The target is a DUF736 domain-containing protein from Rhizobium. The site considered here is a set of strands and neighboring loops, and the binder is a nanobody of 122 residues.

Target sequence: MTTIGKFKKSNNNAFSGGIFTVELQSSDVHIIPFSTPVSANAPSHRVIVGGVEIGVAWTRLAPKDGHYLRLDLDEPSFAAPIYADLFKDQIGEGFTLVLARGATPQGGG

Starting binder: QVQLVESGGGLVQAGGSLRLSCAASGLTLSNYDTGWFRQAPGKEREFVAAIFTDGSTYYADSVKGRFTISRDNSKNTQYLQMNSLKPEDTAVYYCAADVPDSGSSYGSILYWGQGTQVTVSS

Structure prediction before any mutation:
Amino acid sequence: MTTIGKFKKSNNNAFSGGIFTVELQSSDVHIIPFSTPVSANAPSHRVIVGGVEIGVAWTRLAPKDGHYLRLDLDEPSFAAPIYADLFKDQIGEGFTLVLARGATPQGGG
Amino acid sequence: QVQLVESGGGLVQAGGSLRLSCAASGLTLSNYDTGWFRQAPGKEREFVAAIFTDGSTYYADSVKGRFTISRDNSKNTQYLQMNSLKPEDTAVYYCAADVPDSGSSYGSILYWGQGTQVTVSS
């Protein structure tokens, strides 16, 4: 598992922190919940880097944490989308973003 | 076609109990991680409880000790037993089924129900 970022929960399920990969290096990253009340199949958060939305996050279920966020980041300068999972740290109040690189895209042909 | 149908919601007095059901068709619940979320007016959808394919469970702190999630595989149905209900438990409750972790699935929880209203009066 490759750690690519660290975050703190800021307000009302928002997160702030940094992402550091070859393609994305920023300490000004915000993961902000949508205010939308009900959508059966919609992302739960938007991801903002330097004031620009570059992706979304989806809620997932996991035995150790109950749930976590899966980030789907893509913007024109990326060679490929960045997929990563945000987990609460076992110790402390922080969150760790872990790269899911190498995953095969679902479906397609 | 996959369908998750919640039932058992309603109006109940504070301190009372309710049992929600989520009947599935088009998928076998025991092969999925499943759970409940809720959304109160003007708030974001929040996690309540989950039951995983290995039978383990996880609860949000706000409901721990009061709510119990379970599954009856012979009926392809999951349940949320809600005891000691409080007005702050008032919300629409949604059943959810998540694709088991394969490392290849990106995006949303794959299947949601339509929701069932729970209203807890003082």

Numbering is sequential along each chain and follows no antibody scheme. All structures and binding outcomes here are computed predictions, and no experiment backs them.

At the start, the binder's framework and all three CDR loops gather around target L61. CDR2 lies along the target's P63 to G66 turn, while CDR3 reaches target W58, R60 and R70. Each step makes one or two swaps in the parent sequence, the best binder so far, and only an improvement is carried forward.

## Step 1: F52W

Problem: Could F52W cost the binder some of its grip on the target?

Solution: Yes, the predicted grip loosens. In CDR2, F52 rests against target L61, A62 and P63. With tryptophan there, the binder cannot be placed with confidence, so its new contacts are unknown. The larger rigid ring may fit poorly beside this turn.

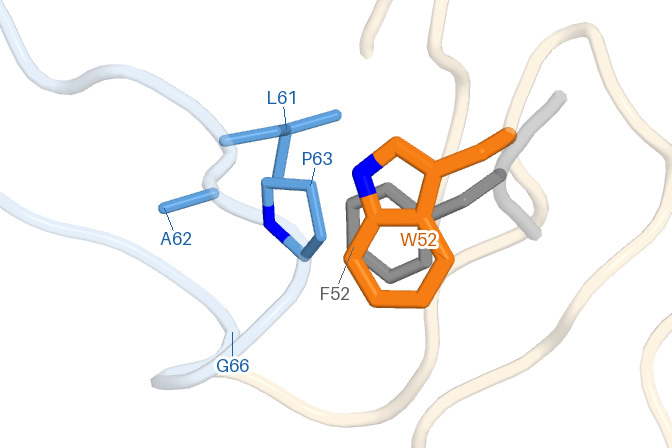
F52W beside target L61, A62, P63 and G66, with the old side chain gray, the new one orange and target residues blue. Dashes in these pictures mark polar contacts in a single prediction; the text counts only contacts that most of the models share.

## Step 2: S56F and Y58E

Problem: I only have budget for variants that improve binding. Does S56F with Y58E qualify?

Solution: It doesn't; predicted binding is about flat. In CDR2, F56 leans on target P63, which serine only grazes. E58 keeps the tyrosine's contact with target G66 but gives up K64 and D65. Binder S108 and Y111 also pick up target R60 and A40, respectively. The gains and losses may cancel.

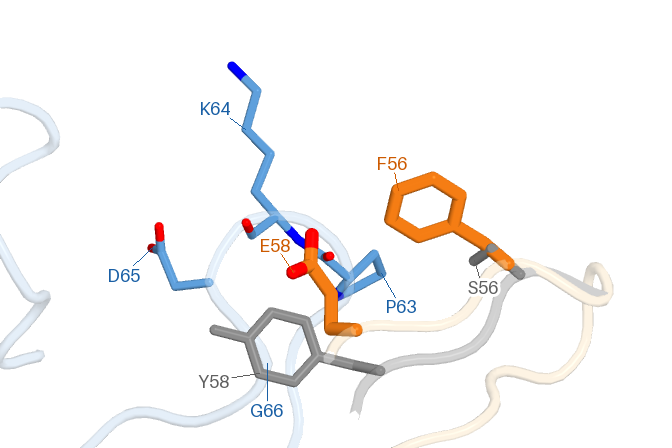
S56F and Y58E beside target P63, K64, D65 and G66.

## Step 3: Y58N

Problem: Is the Y58N variant a weaker or stronger partner for the target?

Solution: Stronger, the prediction suggests, and Y58N enters the parent sequence. Tyrosine lies against target K64, D65 and G66. Asparagine still touches G66 and adds hydrogen bonds to the backbone of target P63 and K64. Turns often expose backbone groups, and a short amide seems well suited to these.

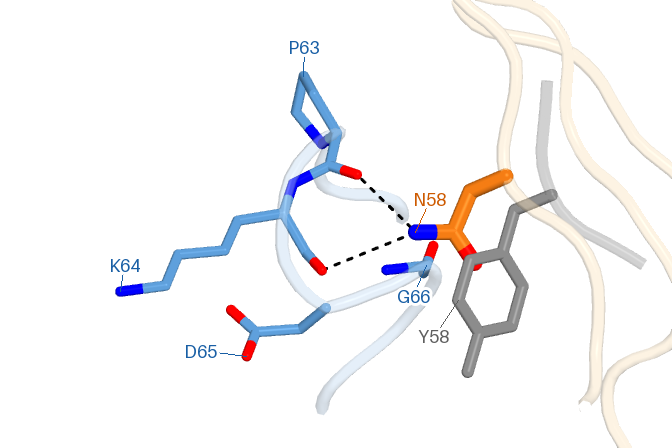
Y58N at the target turn from P63 to G66.

## Step 4: D101E and G107L

Problem: Could D101E with G107L loosen the binder's hold?

Solution: No, the modelled hold stays much as before. In CDR3, D101 forms salt bridges with target R60 and R70, whereas the longer glutamate finds no lasting partner. Binder G107 only brushes target W58, while leucine settles against target Y83, and the backbone of binder Y106 gains a hydrogen bond to target R70. These additions may offset the lost charge pairing.

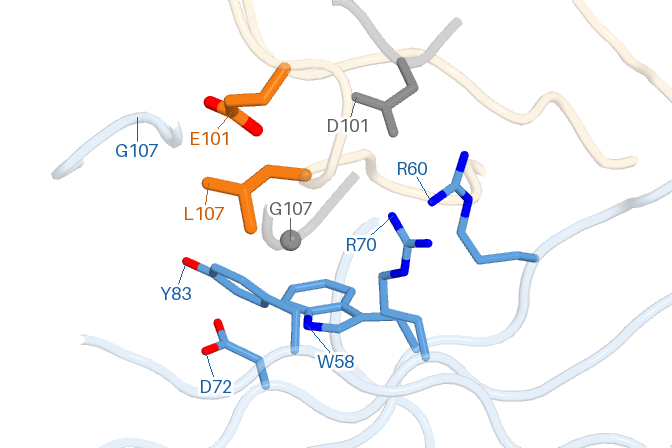
D101E and G107L among target W58, R60, R70, D72 and Y83.

## Step 5: S108W and L110I

Problem: My budget covers only improved binders. Does S108W with L110I qualify?

Solution: It doesn't; predicted binding goes down. In the parent's CDR3, S108 sits against target R60, and L110 against target T59 and L61. The variant has no reliable bound arrangement. Tryptophan may crowd a spot that suits serine, though this step does not separate the swaps.

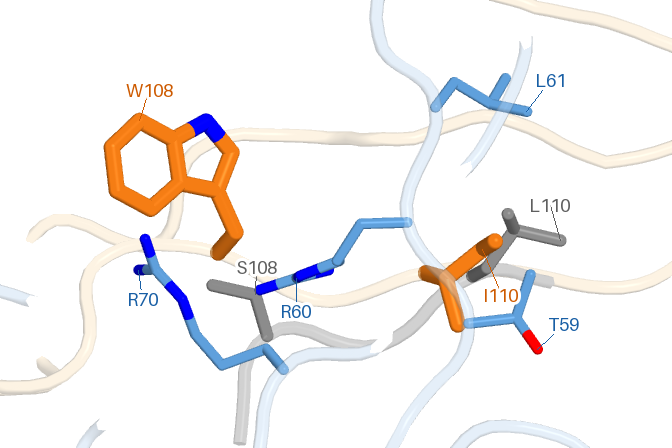
S108W and L110I near target T59, R60, L61 and R70.

## Step 6: S56T

Problem: Does S56T make a weaker or stronger partner?

Solution: Apparently neither, as computed. Serine and threonine alike only skim target P63, so the extra methyl group probably has little to do at this edge of CDR2.

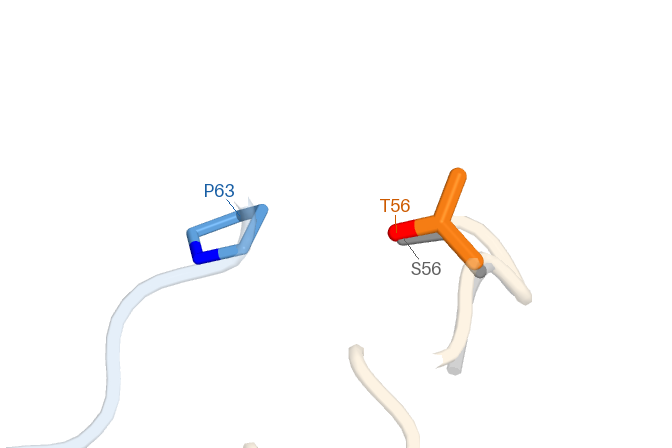
S56T next to target P63.

## Step 7: A50P and F52Y

Problem: Could A50P with F52Y cost the binder some grip?

Solution: Yes, the predicted grip loosens greatly. In the parent's CDR2, A50 and F52 both touch target L61, with F52 extending over A62 and P63. The variant's placement is too uncertain to read. Proline may distort the strand leading into the loop, or the tyrosine hydroxyl may be hard to accommodate.

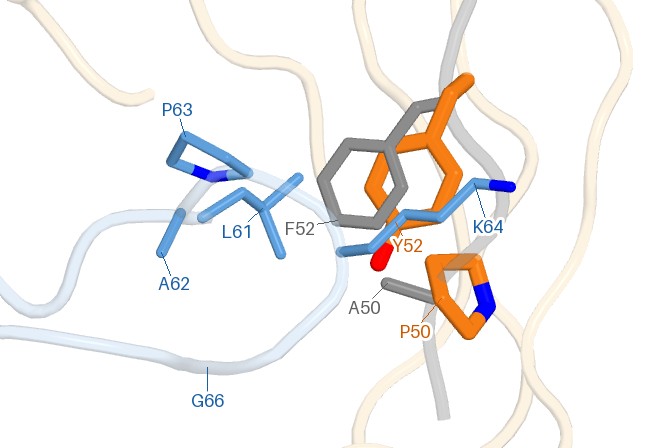
A50P and F52Y beside target L61, A62, P63, K64 and G66.

## Step 8: D98N and G107P

Problem: I can only pay for better binding. Does D98N with G107P qualify?

Solution: It qualifies; predicted binding goes up, and both CDR3 swaps join the parent sequence. N98 loses the aspartate's salt bridge with target R60, yet still lies against R60 and L61 and hydrogen bonds to the L61 backbone. Where glycine grazes target W58, the backbone of P107 bonds to target R60 and R70. Binder Y106 moves from target Y83 to A100 and R101, while binder D33 and A50 slip off target L61. Proline may stiffen the loop in a useful shape, but neither swap is tested alone.

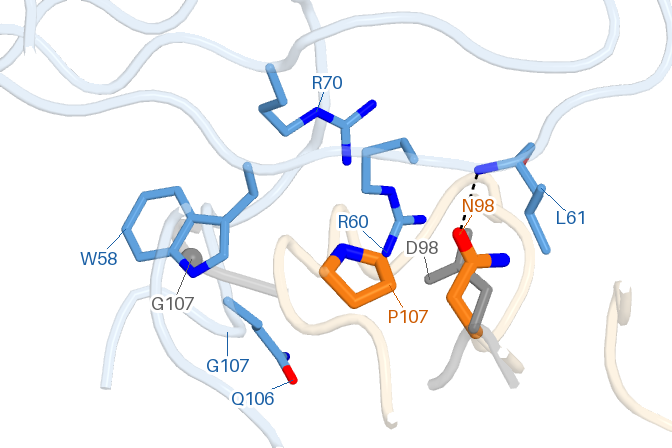
D98N and G107P with target W58, R60, L61 and R70.

## Step 9: Y106L and S108Y

Problem: Is the variant with Y106L and S108Y a weaker or stronger partner?

Solution: Weaker, the prediction suggests. In CDR3, Y106 touches target R70, A100 and R101, while leucine holds nothing steadily. Y108 extends the serine's contact with target W58 to R60 and R70, and its backbone bonds to R60. However, binder D101 and I109 lose their polar links to target R60, and binder P107 its bond to target R70. The new ring may displace its neighbors.

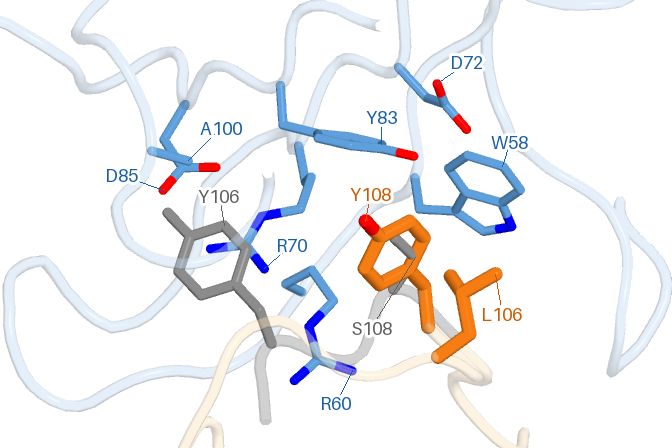
Y106L and S108Y among target W58, R60, R70 and A100.

## Step 10: N58G and N98G

Problem: Could N58G with N98G weaken the binder's grip?

Solution: Yes, the modelled grip is far looser. In the parent, N58 of CDR2 touches target G66, while N98 of CDR3 rests on target R60 and L61 and bonds to the L61 backbone. No dependable complex emerges for the variant. Glycine removes both amides and frees the backbone, and either effect could matter.

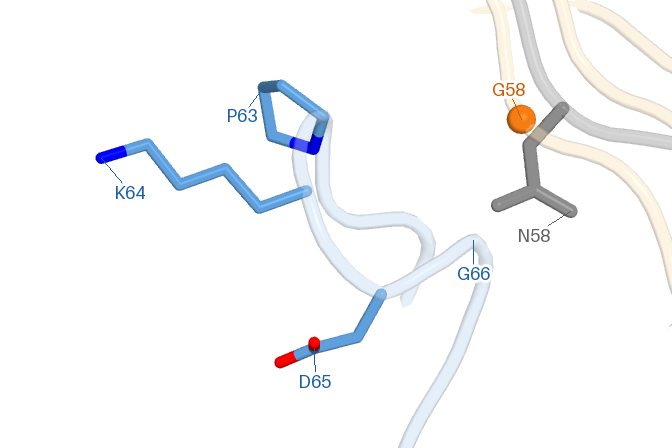
N58G beside target P63, K64, D65 and G66.

## Step 11: P107E and I109T

Problem: Only improved binders fit my budget. Does P107E with I109T qualify?

Solution: It doesn't; predicted binding falls sharply. Both CDR3 residues in the parent offer backbone hydrogen bonds to target R60, and P107 also to target R70. The variant's contacts cannot be established. Glutamate might seem a natural partner for arginines, but backbone bonds depend on loop shape, which either swap may disturb.

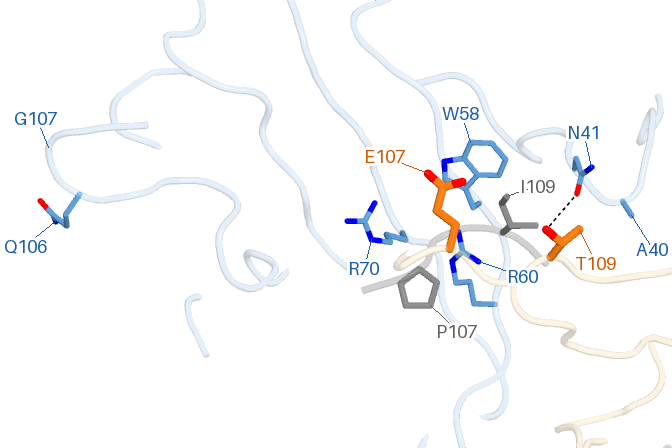
P107E and I109T near target N41, W58, R60 and R70.

## Step 12: D33N and D101E

Problem: Do D33N and D101E together make a weaker or stronger partner?

Solution: Far weaker, as computed. In CDR1, D33 only skirts target L61 to P63, whereas N33 touches L61 and bonds to its backbone. In CDR3, E101 keeps the salt bridges with target R60 and R70 and escapes the like charge of target D85. Elsewhere, binder N58 gains a bond to target P63, but binder N98 loses its packing against target R60 and L61, as does binder Y106 against target R70. These mixed changes do not explain so large a drop.

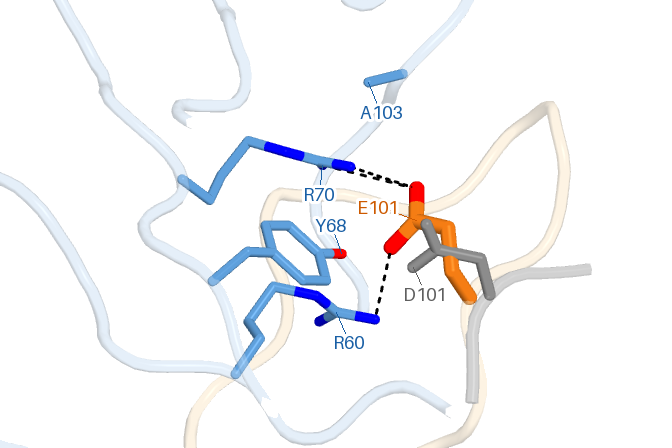
D101E with target R60, Y68, R70 and A103.

## Step 13: V99P and S108G

Problem: Could V99P with S108G cost the binder some of its hold?

Solution: Yes, the predicted hold loosens. In CDR3, P99 lacks the valine's backbone hydrogen bond to target R60, and G108 hardly reaches target W58, where serine sits snugly. Binder Y106 leaves target R70 and A100. The loop finds new contacts with target W58, T59 and R60, but these apparently fail to compensate.

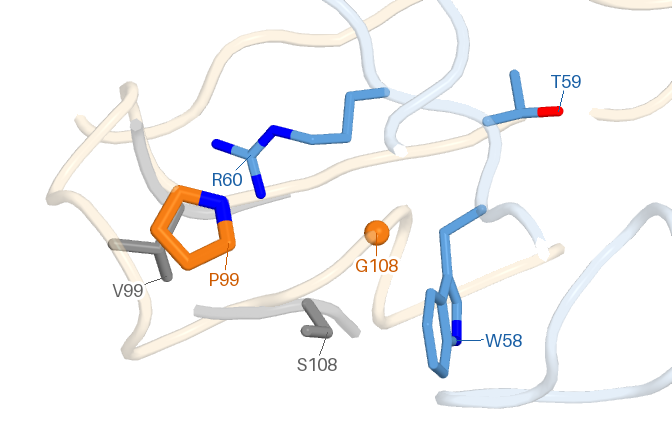
V99P and S108G by target W58, T59 and R60, with the old binder laid onto the new pose.

## Step 14: F52R and L110I

Problem: I only have budget for gains in binding. Does F52R with L110I qualify?

Solution: It qualifies; computed binding rises, and both swaps enter the parent sequence. F52 covers target L61, A62, P63 and G66. Arginine keeps A62 and hydrogen bonds to the backbone of target P63 and K64, while I110 touches target T59 and L61 just as leucine does. Binder N58 gains a bond to target K64, though binder P107 loses its bonds to the target arginines. Polar contact with the turn may help, but the credit belongs to the pair.

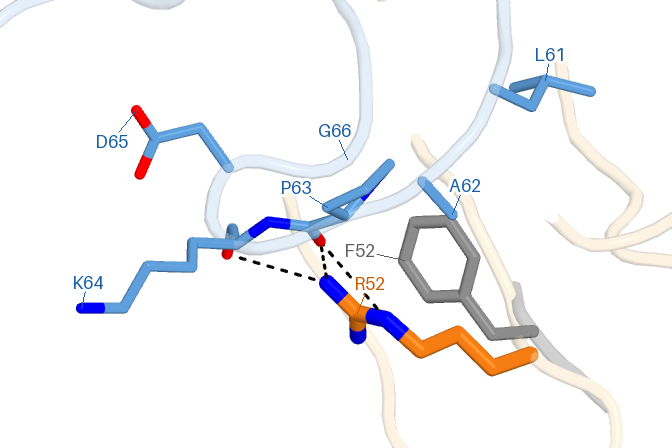
F52R along target L61 to G66.

## Step 15: D33A

Problem: Is the D33A variant a weaker or stronger partner?

Solution: Much weaker, by prediction. In the parent's CDR1, D33 simply leans on target A62, and the alanine variant yields no trustworthy placement. That modest contact hardly explains the loss. Since the pair containing D33N also fares badly, aspartate may help organize the binder's loops.

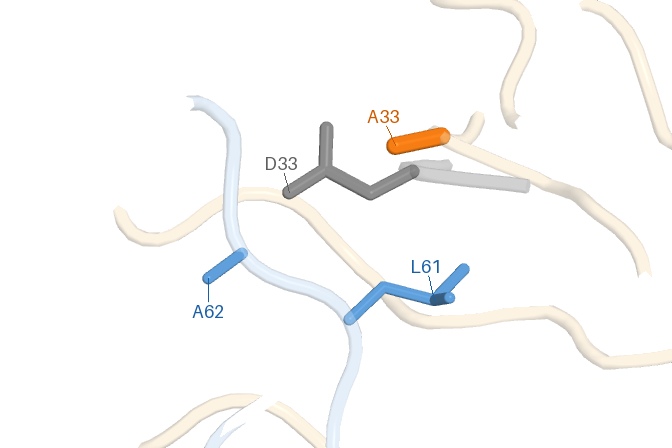
D33A beside target L61 and A62.

## Step 16: R52G and Y106A

Problem: Could R52G with Y106A cost the binder some grip?

Solution: No, the predicted grip tightens, and both swaps join the parent sequence. G52 only grazes target P63, giving up the arginine's contact with target A62 and its bonds to the turn. Y106 scarcely reaches target R70 in the parent, and alanine has no lasting contact. The gains lie elsewhere: binder D33 shifts from target A62 to P63, framework F37 meets target H67, and framework E44 forms a salt bridge with target K9. Less bulk may let the binder settle differently.

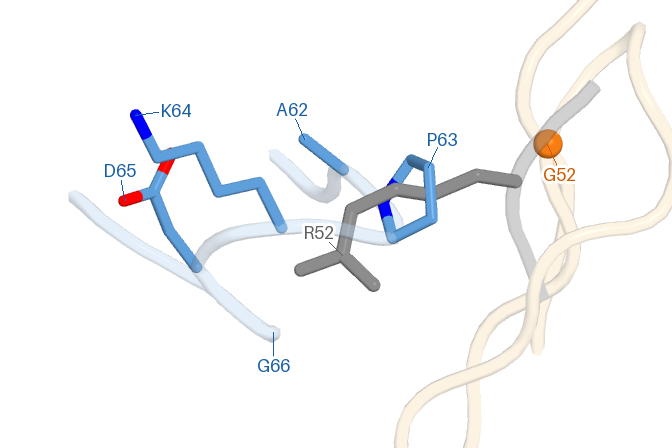
R52G along target A62 to G66.

## Step 17: T57I and S104D

Problem: My budget is reserved for better binders. Does T57I with S104D qualify?

Solution: It doesn't; expected binding goes down. In CDR2, either side chain at 57 just brushes target P63. In CDR3, S104 skims target R101, G102 and A103, and aspartate skims only G102 and A103. Binder F47 and N98 even gain packing against target L61, so the contacts leave the decline unexplained.

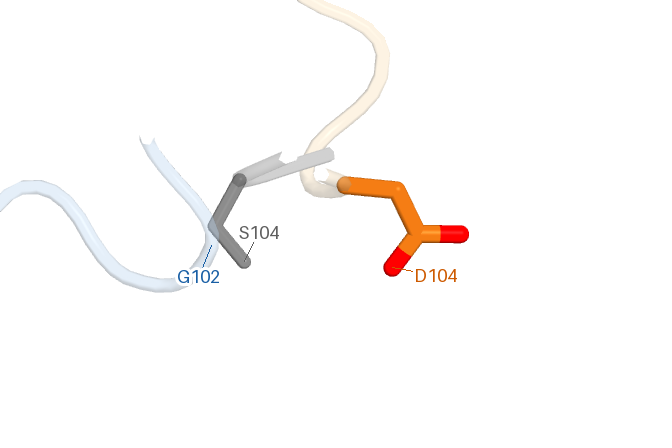
S104D near target G102, with the old binder laid onto the new pose.

## What this target wants

The best design comes from step 16 and carries F52G, Y58N, D98N, Y106A, G107P and L110I. It is predicted to bind far better than the start, and its interface is modelled with confidence.

Final binder: QVQLVESGGGLVQAGGSLRLSCAASGLTLSNYDTGWFRQAPGKEREFVAAIGTDGSTNYADSVKGRFTISRDNSKNTQYLQMNSLKPEDTAVYYCAANVPDSGSSAPSIIYWGQGTQVTVSS

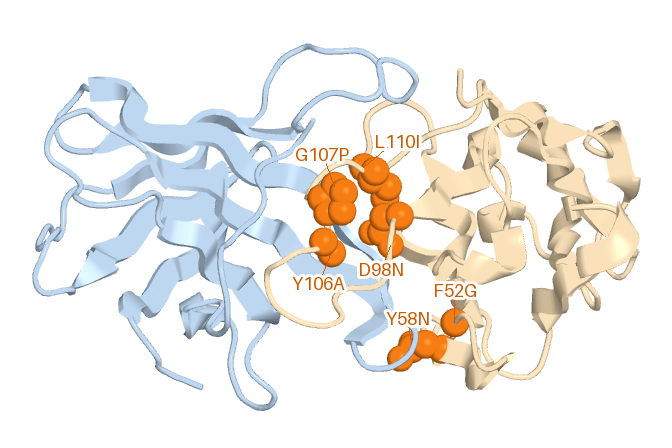
The whole final complex, with the target pale blue, the binder pale orange and side chains that differ from the start as orange spheres.

The predictions favor a CDR3 that presents its backbone to target R60, here through binder V99, P107, S108 and I109. Proline at 107 and a small serine at 108 appear to suit that shape. Binder N98 supplies an amide for target R60 and the L61 backbone, and binder D101 an acid for target R70. Hydrophobic binder residues F37, F47, I110 and W112 together cover target T59, L61 and H67, while binder E44 pairs with target K9.

At the target's P63 turn, the predictions favor asparagine at binder position 58 and aspartate at 33. Binder positions 52 and 106 can be small, at least together. The predictions argue against larger aromatic rings at 52 or 108 and against replacing D33. On the less certain evidence of paired swaps, they also disfavor proline at 50 or 99, glycine at 58, 98 or 108, and changes to binder P107 and I109.